A minibinder for a NadR/Ttd14 AAA domain-containing protein

A phenylalanine on a target helix, with a leucine and a valine nearby, formed the centre of this binding site. The target was a NadR/Ttd14 AAA domain-containing protein from Chloroflexota, possibly a single domain of it, and the binder had 94 residues. All structures and binding outcomes were computed, and none was measured.

Target sequence: MTPAPRLPKVAIVGPCAAGKSTLAAGLRRHGFTVKEVVQEHSFVPDLWRVFFRPDVLIYLDASYTTGTRRKNLDWLERDHAEQVSRLAHARQHCNLYLPTDDLTPEQVLQRALEALGRSRSSEV

Starting binder sequence: QSLSEEARIGFSVLQLMLKSKNFDAYLEKNGADSFFDLSEKQVAELAKLFKGKKVDKKTSRKKAQEFVDAAKANGFDPAKAVSYLEILYRAVFQ

In silico complex, binder last:
């Protein structure tokens, strides 16, 4: 019996409050293997490559203002900027960049599913 | 409590490895999703490809500790992370 083709493995990176956990849960409900990779707390710029080698790297982005509002964070603009700096390598090498400031969690999920389906269609 | 000299310099070996296409190629060849999926023998084998290369031995313990802390934050055993750094050192320098 030939096994069905497996779905691509997905890694999600992004600054605090970008919605990584929510997107990961949604993608897992659709059968994807997903790992949220914690890169935003390390000054080693390409550390994400050590922990999980995905087929697709998704960068979720949120501005300082949006992230602060979403999570009522007690942090400074420089703290967000530092996270963004730590994520620069992942942003440069991601397969999908998703700015989320103006999107609901459902819209973010739909954008990700569309890209994952389009990516698979293009490869086959 | 502080990282050994082997682990500190082993982190510099890891940083050198991450600049090389050989790192990703080795993981792919062995079907590994993570550096931590490699066996200790495989970690040593990969590191030996970098024997004779110039390694920055002045990397701070703080940076090496940040890697270990990041491994823990990403669900890996920090003791295994330290052990793998030490294997990298020994494979290149011994």
């Amino acid at each position: 019996m030939t096994p069905a083709p497996r779905l691509p493995k997905v890694a999600i990176v992004g600054p605090c409050a970008a919605g990584k956990s929510t997107l990961a849960a949604g993608l897992r409900r659709h059968g994807f293997t997903v790992k949220e990779v914690v890169q935003e707390h390390s000054f080693v710029p390409d550390l994400w490559r050590v922990f999980f080698r995905p087929d697709v790297l998704i960068y979720l982005d949120a501005s300082y203002t949006t992230g602060t509002r979403r999570k009522n964070l007690d942090w400074l603009e420089r703290d967000h900027a530092e996270q963004v700096s730590r994520l620069a390598h992942a942003r440069q090498h991601c397969n999908l960049y998703l700015p989320t400031d103006d999107l609901t969690p459902e819209q973010v999920l739909q954008r990700a599913l569309e890209a994952l389906g389009r990516s698979r269609s293009s490869e086959v | 409590q502080s990282l050994s000299e082997e682990a500190r310099i082993g982190f510099s070996v890891l940083q050198l490895m991450l600049k090389s296409k050989n790192f990703d190629a080795y993981l792919e060849k062995n079907g590994a999703d993570s550096f931590f999926d490699l066996s200790e023998k495989q970690v040593a084998e990969l590191a030996k490809l970098f024997k004779g290369k110039k390694v920055d031995k002045k990397t701070s313990r703080k940076k090496a500790q940040e890697f270990v802390d990041a491994a823990k934050a990403n669900g890996f055993d920090p003791a295994k992370a330290v052990s793998y750094l030490e294997i990298l050192y020994r494979a290149v320098f011994q």

The binder approached the target's L47, V50 and F51 with its first and fourth helices and several loop residues. Polar contacts with target K9 and R49 flanked this nonpolar patch. Each binder mutant was built on and compared with the reference, the best design so far, initially the starting sequence.

A32H+E66L changed a loop alanine that grazed target R53 and a fourth-helix glutamate that grazed target F43. In silico, the pair left affinity about the same. The histidine remained marginal, while the leucine packed against target F43. That nonpolar contact brought no evident gain in this pairing, and the reference stood.

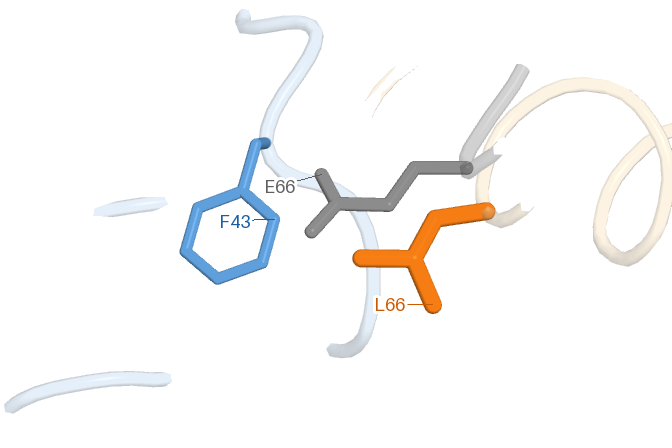
E66L beside target F43, with the old side chain gray, the new one orange and target residues blue. Each close-up shows one of several predicted models, with close polar atoms joined by dashes; the text goes by what most predictions agree on, which may be fewer bonds.

Binder F67, in the fourth helix, lay against target L47, V50 and F51. With F67R, predicted binding came out much weaker than for the reference. No reliable pose was obtained, but a charged group would probably be costly to bury among these nonpolar side chains.

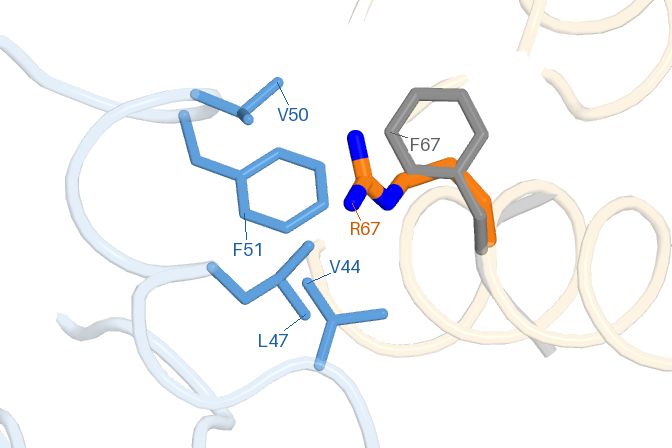
F67R with target V44, L47, V50 and F51.

A70I+N74H lay farther along that helix. Binder A70 touched target F51, while binder N74 hydrogen-bonded to target K35 and V38 through backbone groups and packed against V38 and F51. When both mutations were made, binding was likely to be poorer. The pose became uncertain, so crowding by the branched isoleucine could not be distinguished from disruption of the asparagine's hydrogen bonding.

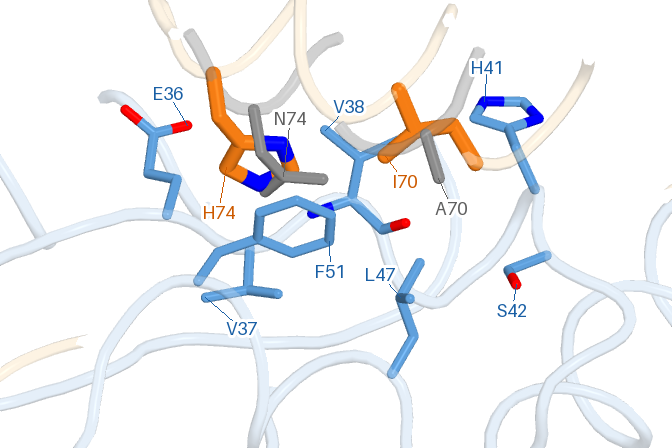
A70I+N74H with target E36, V37, V38, H41, S42, L47 and F51.

D33L replaced a loop aspartate that formed a salt bridge with target K9, packed against K9 and F52, and shared a backbone hydrogen bond with target R53. Predicted binding after the mutation was on par with that of the reference. Leucine kept the packing and the backbone bond, suggesting that the salt bridge was dispensable. The mutation was not retained.

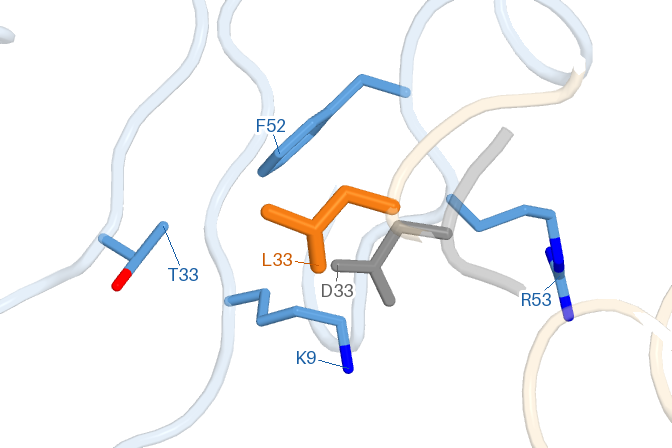
D33L with target K9, T33, F52 and R53.

F67N put a small amide in place of the ring that rested on target L47, V50 and F51. This presumably made the binder inferior to the reference. Again no dependable pose emerged. As asparagine is neutral, the position seemed to need nonpolar bulk as well as an absence of charge.

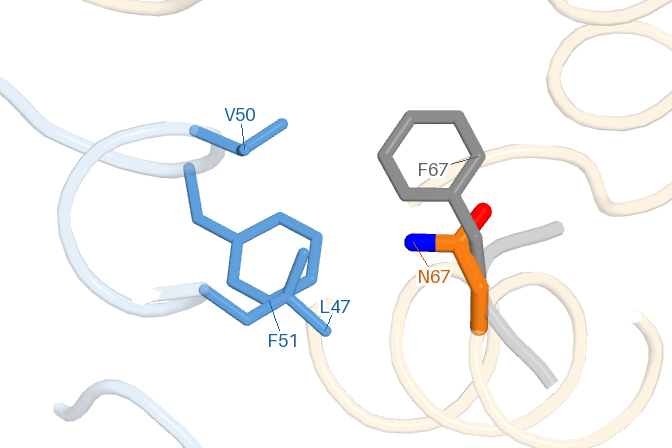
F67N with target L47, V50 and F51.

F36L exchanged a loop phenylalanine that packed against target F51. In silico, it made little difference to affinity. Leucine kept that contact, so an aromatic ring appeared unnecessary. Binder E66 also gained packing and a hydrogen bond to the backbone at target F43, without net benefit, and the starting design remained the reference.

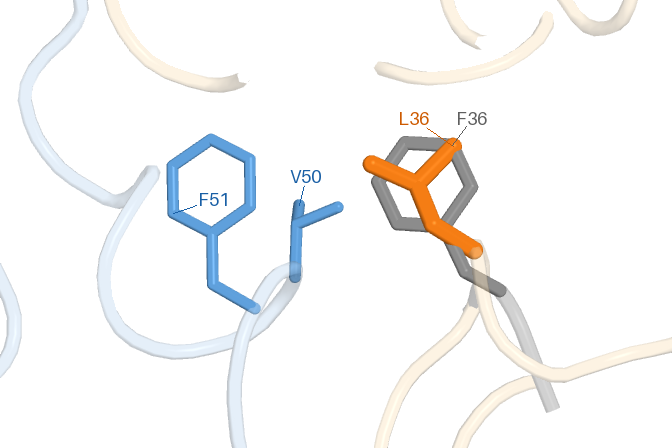
F36L with target V50 and F51.

L27M+E66N combined a second-helix position that packed against target R53 with the glutamate at the edge of target F43. With this pair, predicted binding came out much stronger, and the mutant became the reference. Methionine stayed against target R53, while asparagine hydrogen-bonded to the backbone of target H41 and F43 and packed against S42 and F43. Binder K62 also settled against target F43, and binder A71 left target F51. An amide can both donate and accept hydrogen bonds, which plausibly suited the exposed backbone of this target loop, although neither mutation was tested alone.

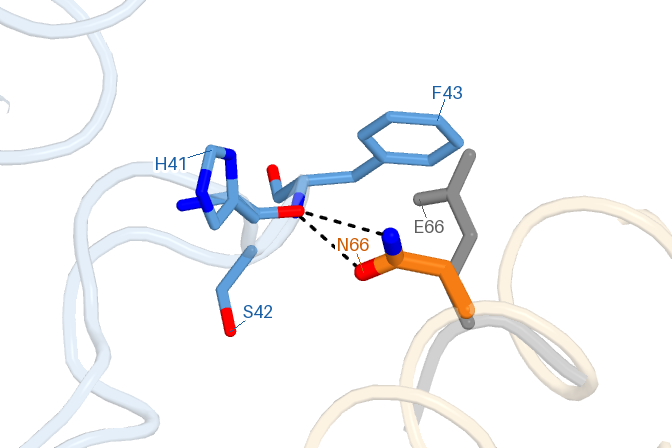
E66N with target H41, S42 and F43.

A70M lengthened the alanine whose only packing partner was target F51. Once it was made, binding was likely to be better, and it was carried forward into the reference. Methionine reached target H41, S42 and L47 as well as F51. Its flexible, unbranched chain probably filled space that alanine had left between the target's loop and helix.

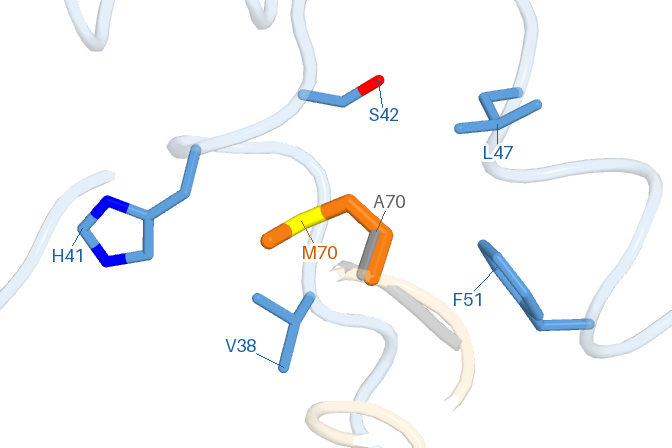
A70M with target V38, H41, S42, L47 and F51.

Binder F23, in the second helix, made only glancing contact with target R49. Predicted binding after F23E was far worse than that of the reference. Glutamate remained just as peripheral and formed no salt bridge with the arginine. The contacts did not explain the loss; the phenylalanine may have supported the binder's own fold.

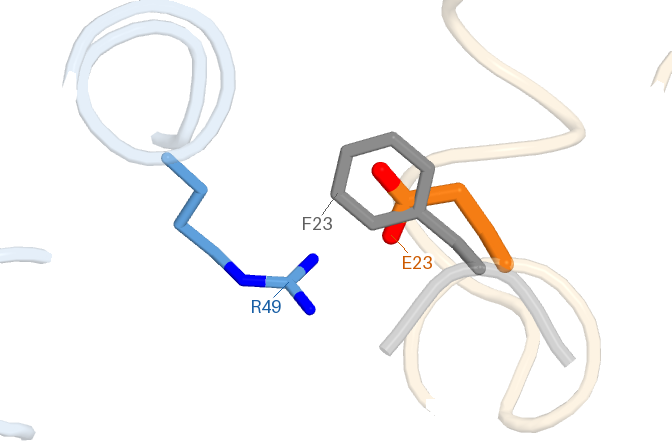
F23E beside target R49.

F23M replaced the same ring, at the fringe of target R49, with a flexible nonpolar chain. It presumably left the binder on par with the reference, which was kept. Methionine made no persistent target contact. Taken with the glutamate result, this suggested that hydrophobic character mattered here more than reaching the target.

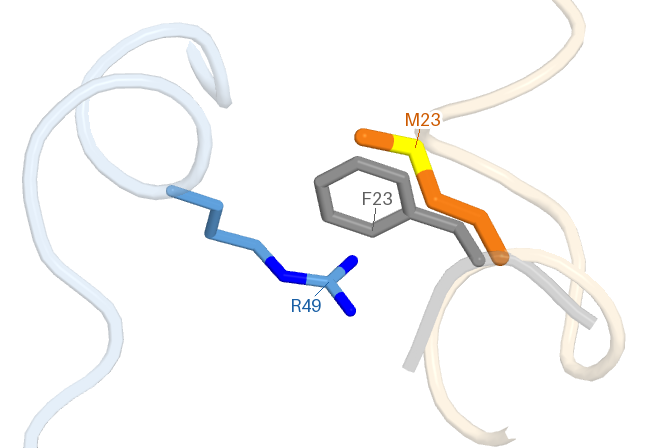
F23M beside target R49.

L18G+F67M altered both sides of the nonpolar contact. In the reference, first-helix L18 packed against target D46, L47 and V50 and hydrogen-bonded through its backbone to target R49, while binder F67 covered target L47, V50 and F51. In silico, the pair lowered affinity. Glycine kept only the backbone bond, and methionine touched only target L47. Binder F11 also lost target L47, and binder K62 lost target F43. Thinner packing and glycine's tendency to loosen helices were both possible causes.

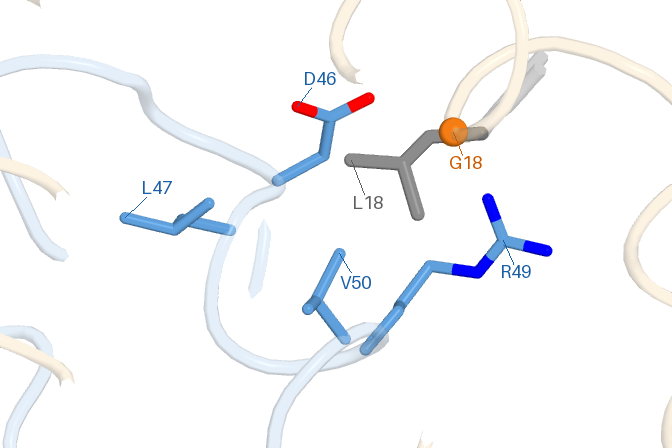
L18G with target D46, L47, R49 and V50.

M70R substituted another long side chain for the methionine lying against target H41, S42, L47 and F51. With it, predicted binding came out much weaker than for the reference. Arginine touched the same residues, so reach was apparently insufficient. The likely cost was a charge held against nonpolar surface without a compensating partner.

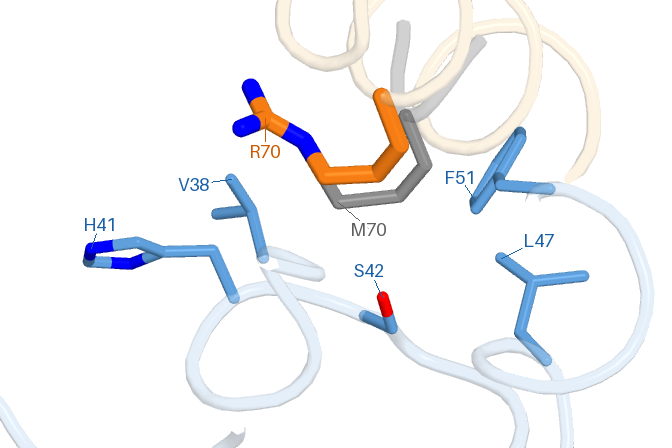
M70R with target V38, H41, S42, L47 and F51.

M70E placed the opposite charge where methionine had met those same target residues. Binding was likely to be far poorer. Glutamate retained target H41, S42 and F51 but lost L47, as did binder L18. The penalty for either sign of charge pointed to a preference for a neutral, hydrophobic side chain.

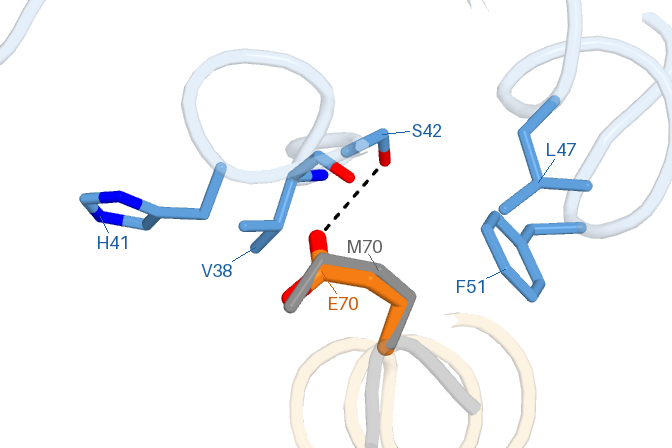
M70E with target V38, H41, S42, L47 and F51.

K19L+F76H changed a first-helix lysine that formed a salt bridge with target D46 and a loop phenylalanine that packed against target F51. Predicted binding afterwards was far worse than that of the reference. Leucine had no lasting target contact, whereas histidine still touched target F51. Binder S34 and A71 gained packing on that ring, but binder F11, L14 and L18 lost packing on target L47, V50 and D46, respectively. The first helix seemed to have loosened its hold, though the missing salt bridge and the more polar histidine could each have contributed.

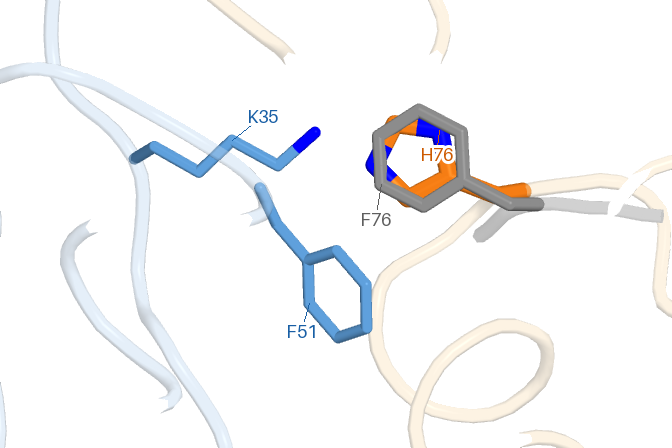
F76H with target K35 and F51.

L85F enlarged a fifth-helix leucine that had no persistent contact with the target. It presumably made the binder far inferior to the reference. Phenylalanine did not reach the target either, yet the first helix lost the same packing as in K19L+F76H, and binder S34 and A71 again moved against target F51. The larger ring may have disturbed the binder's internal packing and so shifted its binding face.

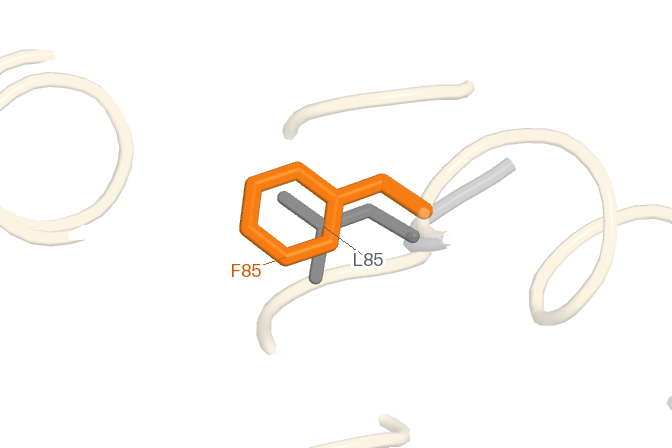
L85F, with no target residue close enough to be drawn.

L18A+K19R shortened the leucine that lay on target D46, L47 and V50 and replaced the lysine paired with D46. In silico, affinity was essentially unchanged, and the reference stood. Alanine kept only the backbone bond to target R49, while arginine preserved the salt bridge and added packing against target D46. Binder S34 lost its hydrogen bond to the backbone of target V50. Arginine may have offset the lost leucine packing, or that packing may have mattered little provided the residue still favored a helix.

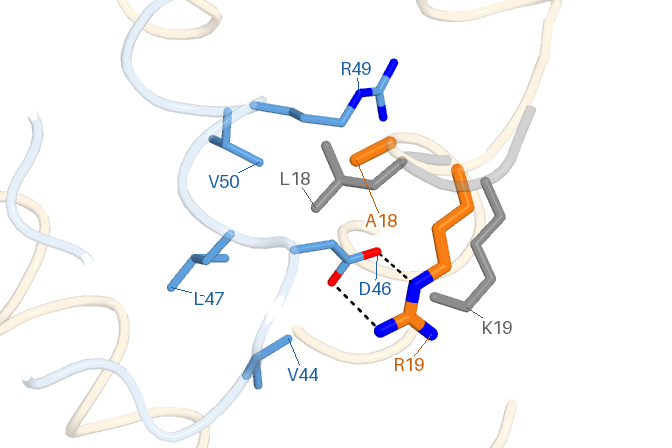
L18A+K19R with target V44, D46, L47, R49 and V50.

K62Q+F67M changed the fourth-helix lysine resting on target F43 and the phenylalanine spanning target L47, V50 and F51. With these mutations, predicted binding came out about equal to that of the reference, and neither was adopted. Glutamine only brushed target F43, and methionine packed against L47 alone. Binder F11 lost target L47, but binder F36 gained target V50, perhaps compensating. Methionine thus appeared tolerable at position 67, which made glycine the likelier liability in L18G+F67M.

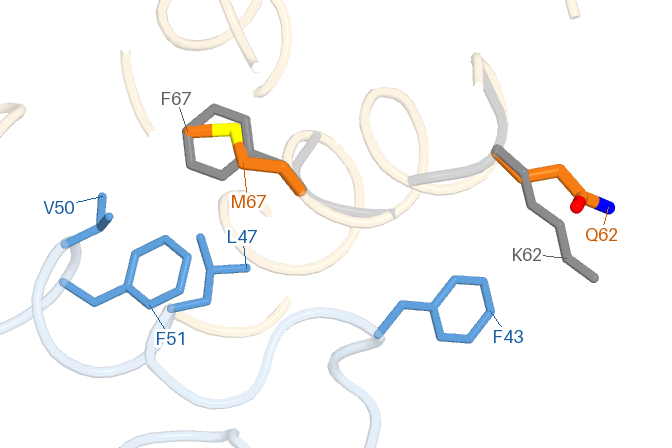
K62Q+F67M with target F43, L47, V50 and F51.

The best design overall was L27M+E66N+A70M. It had a confidently modelled interface and was predicted to bind much better than the starting design.

Final binder sequence: QSLSEEARIGFSVLQLMLKSKNFDAYMEKNGADSFFDLSEKQVAELAKLFKGKKVDKKTSRKKAQNFVDMAKANGFDPAKAVSYLEILYRAVFQ

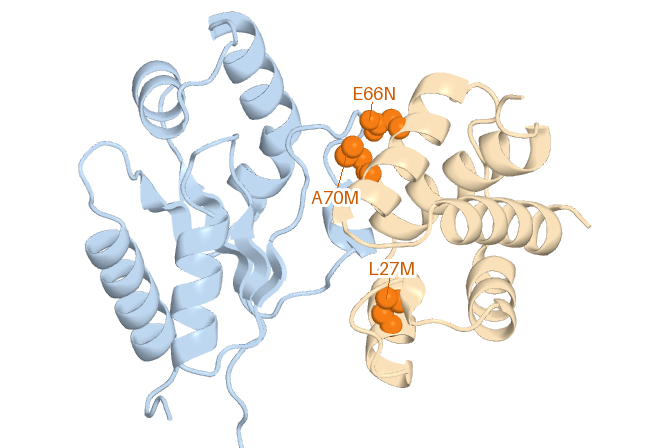
The final complex, with the target pale blue, the binder pale orange and the side chains that differ from the start as orange spheres.

The predictions favored nonpolar cover over target L47, V50 and F51. Binder position 67 needed a large hydrophobic residue, phenylalanine or possibly methionine, and position 70 did best with methionine. Position 36 accepted phenylalanine or leucine, while binder F11, L14, F35 and F76 completed the modelled packing around this part of the target.

Around that centre, the predictions favored N66 against the backbone of target H41 and F43, in company with M27 against target R53. The best design also kept N74 by target V38, a positive residue at position 19 facing target D46, and D24 paired with target R49 and R53, although none was tested alone. The salt bridge from binder D33 to target K9 appeared optional. The substitutions to avoid were arginine or asparagine at 67, a charge at 70, glutamate at 23, phenylalanine at 85 and probably glycine at 18, along with the pairs A70I+N74H and K19L+F76H.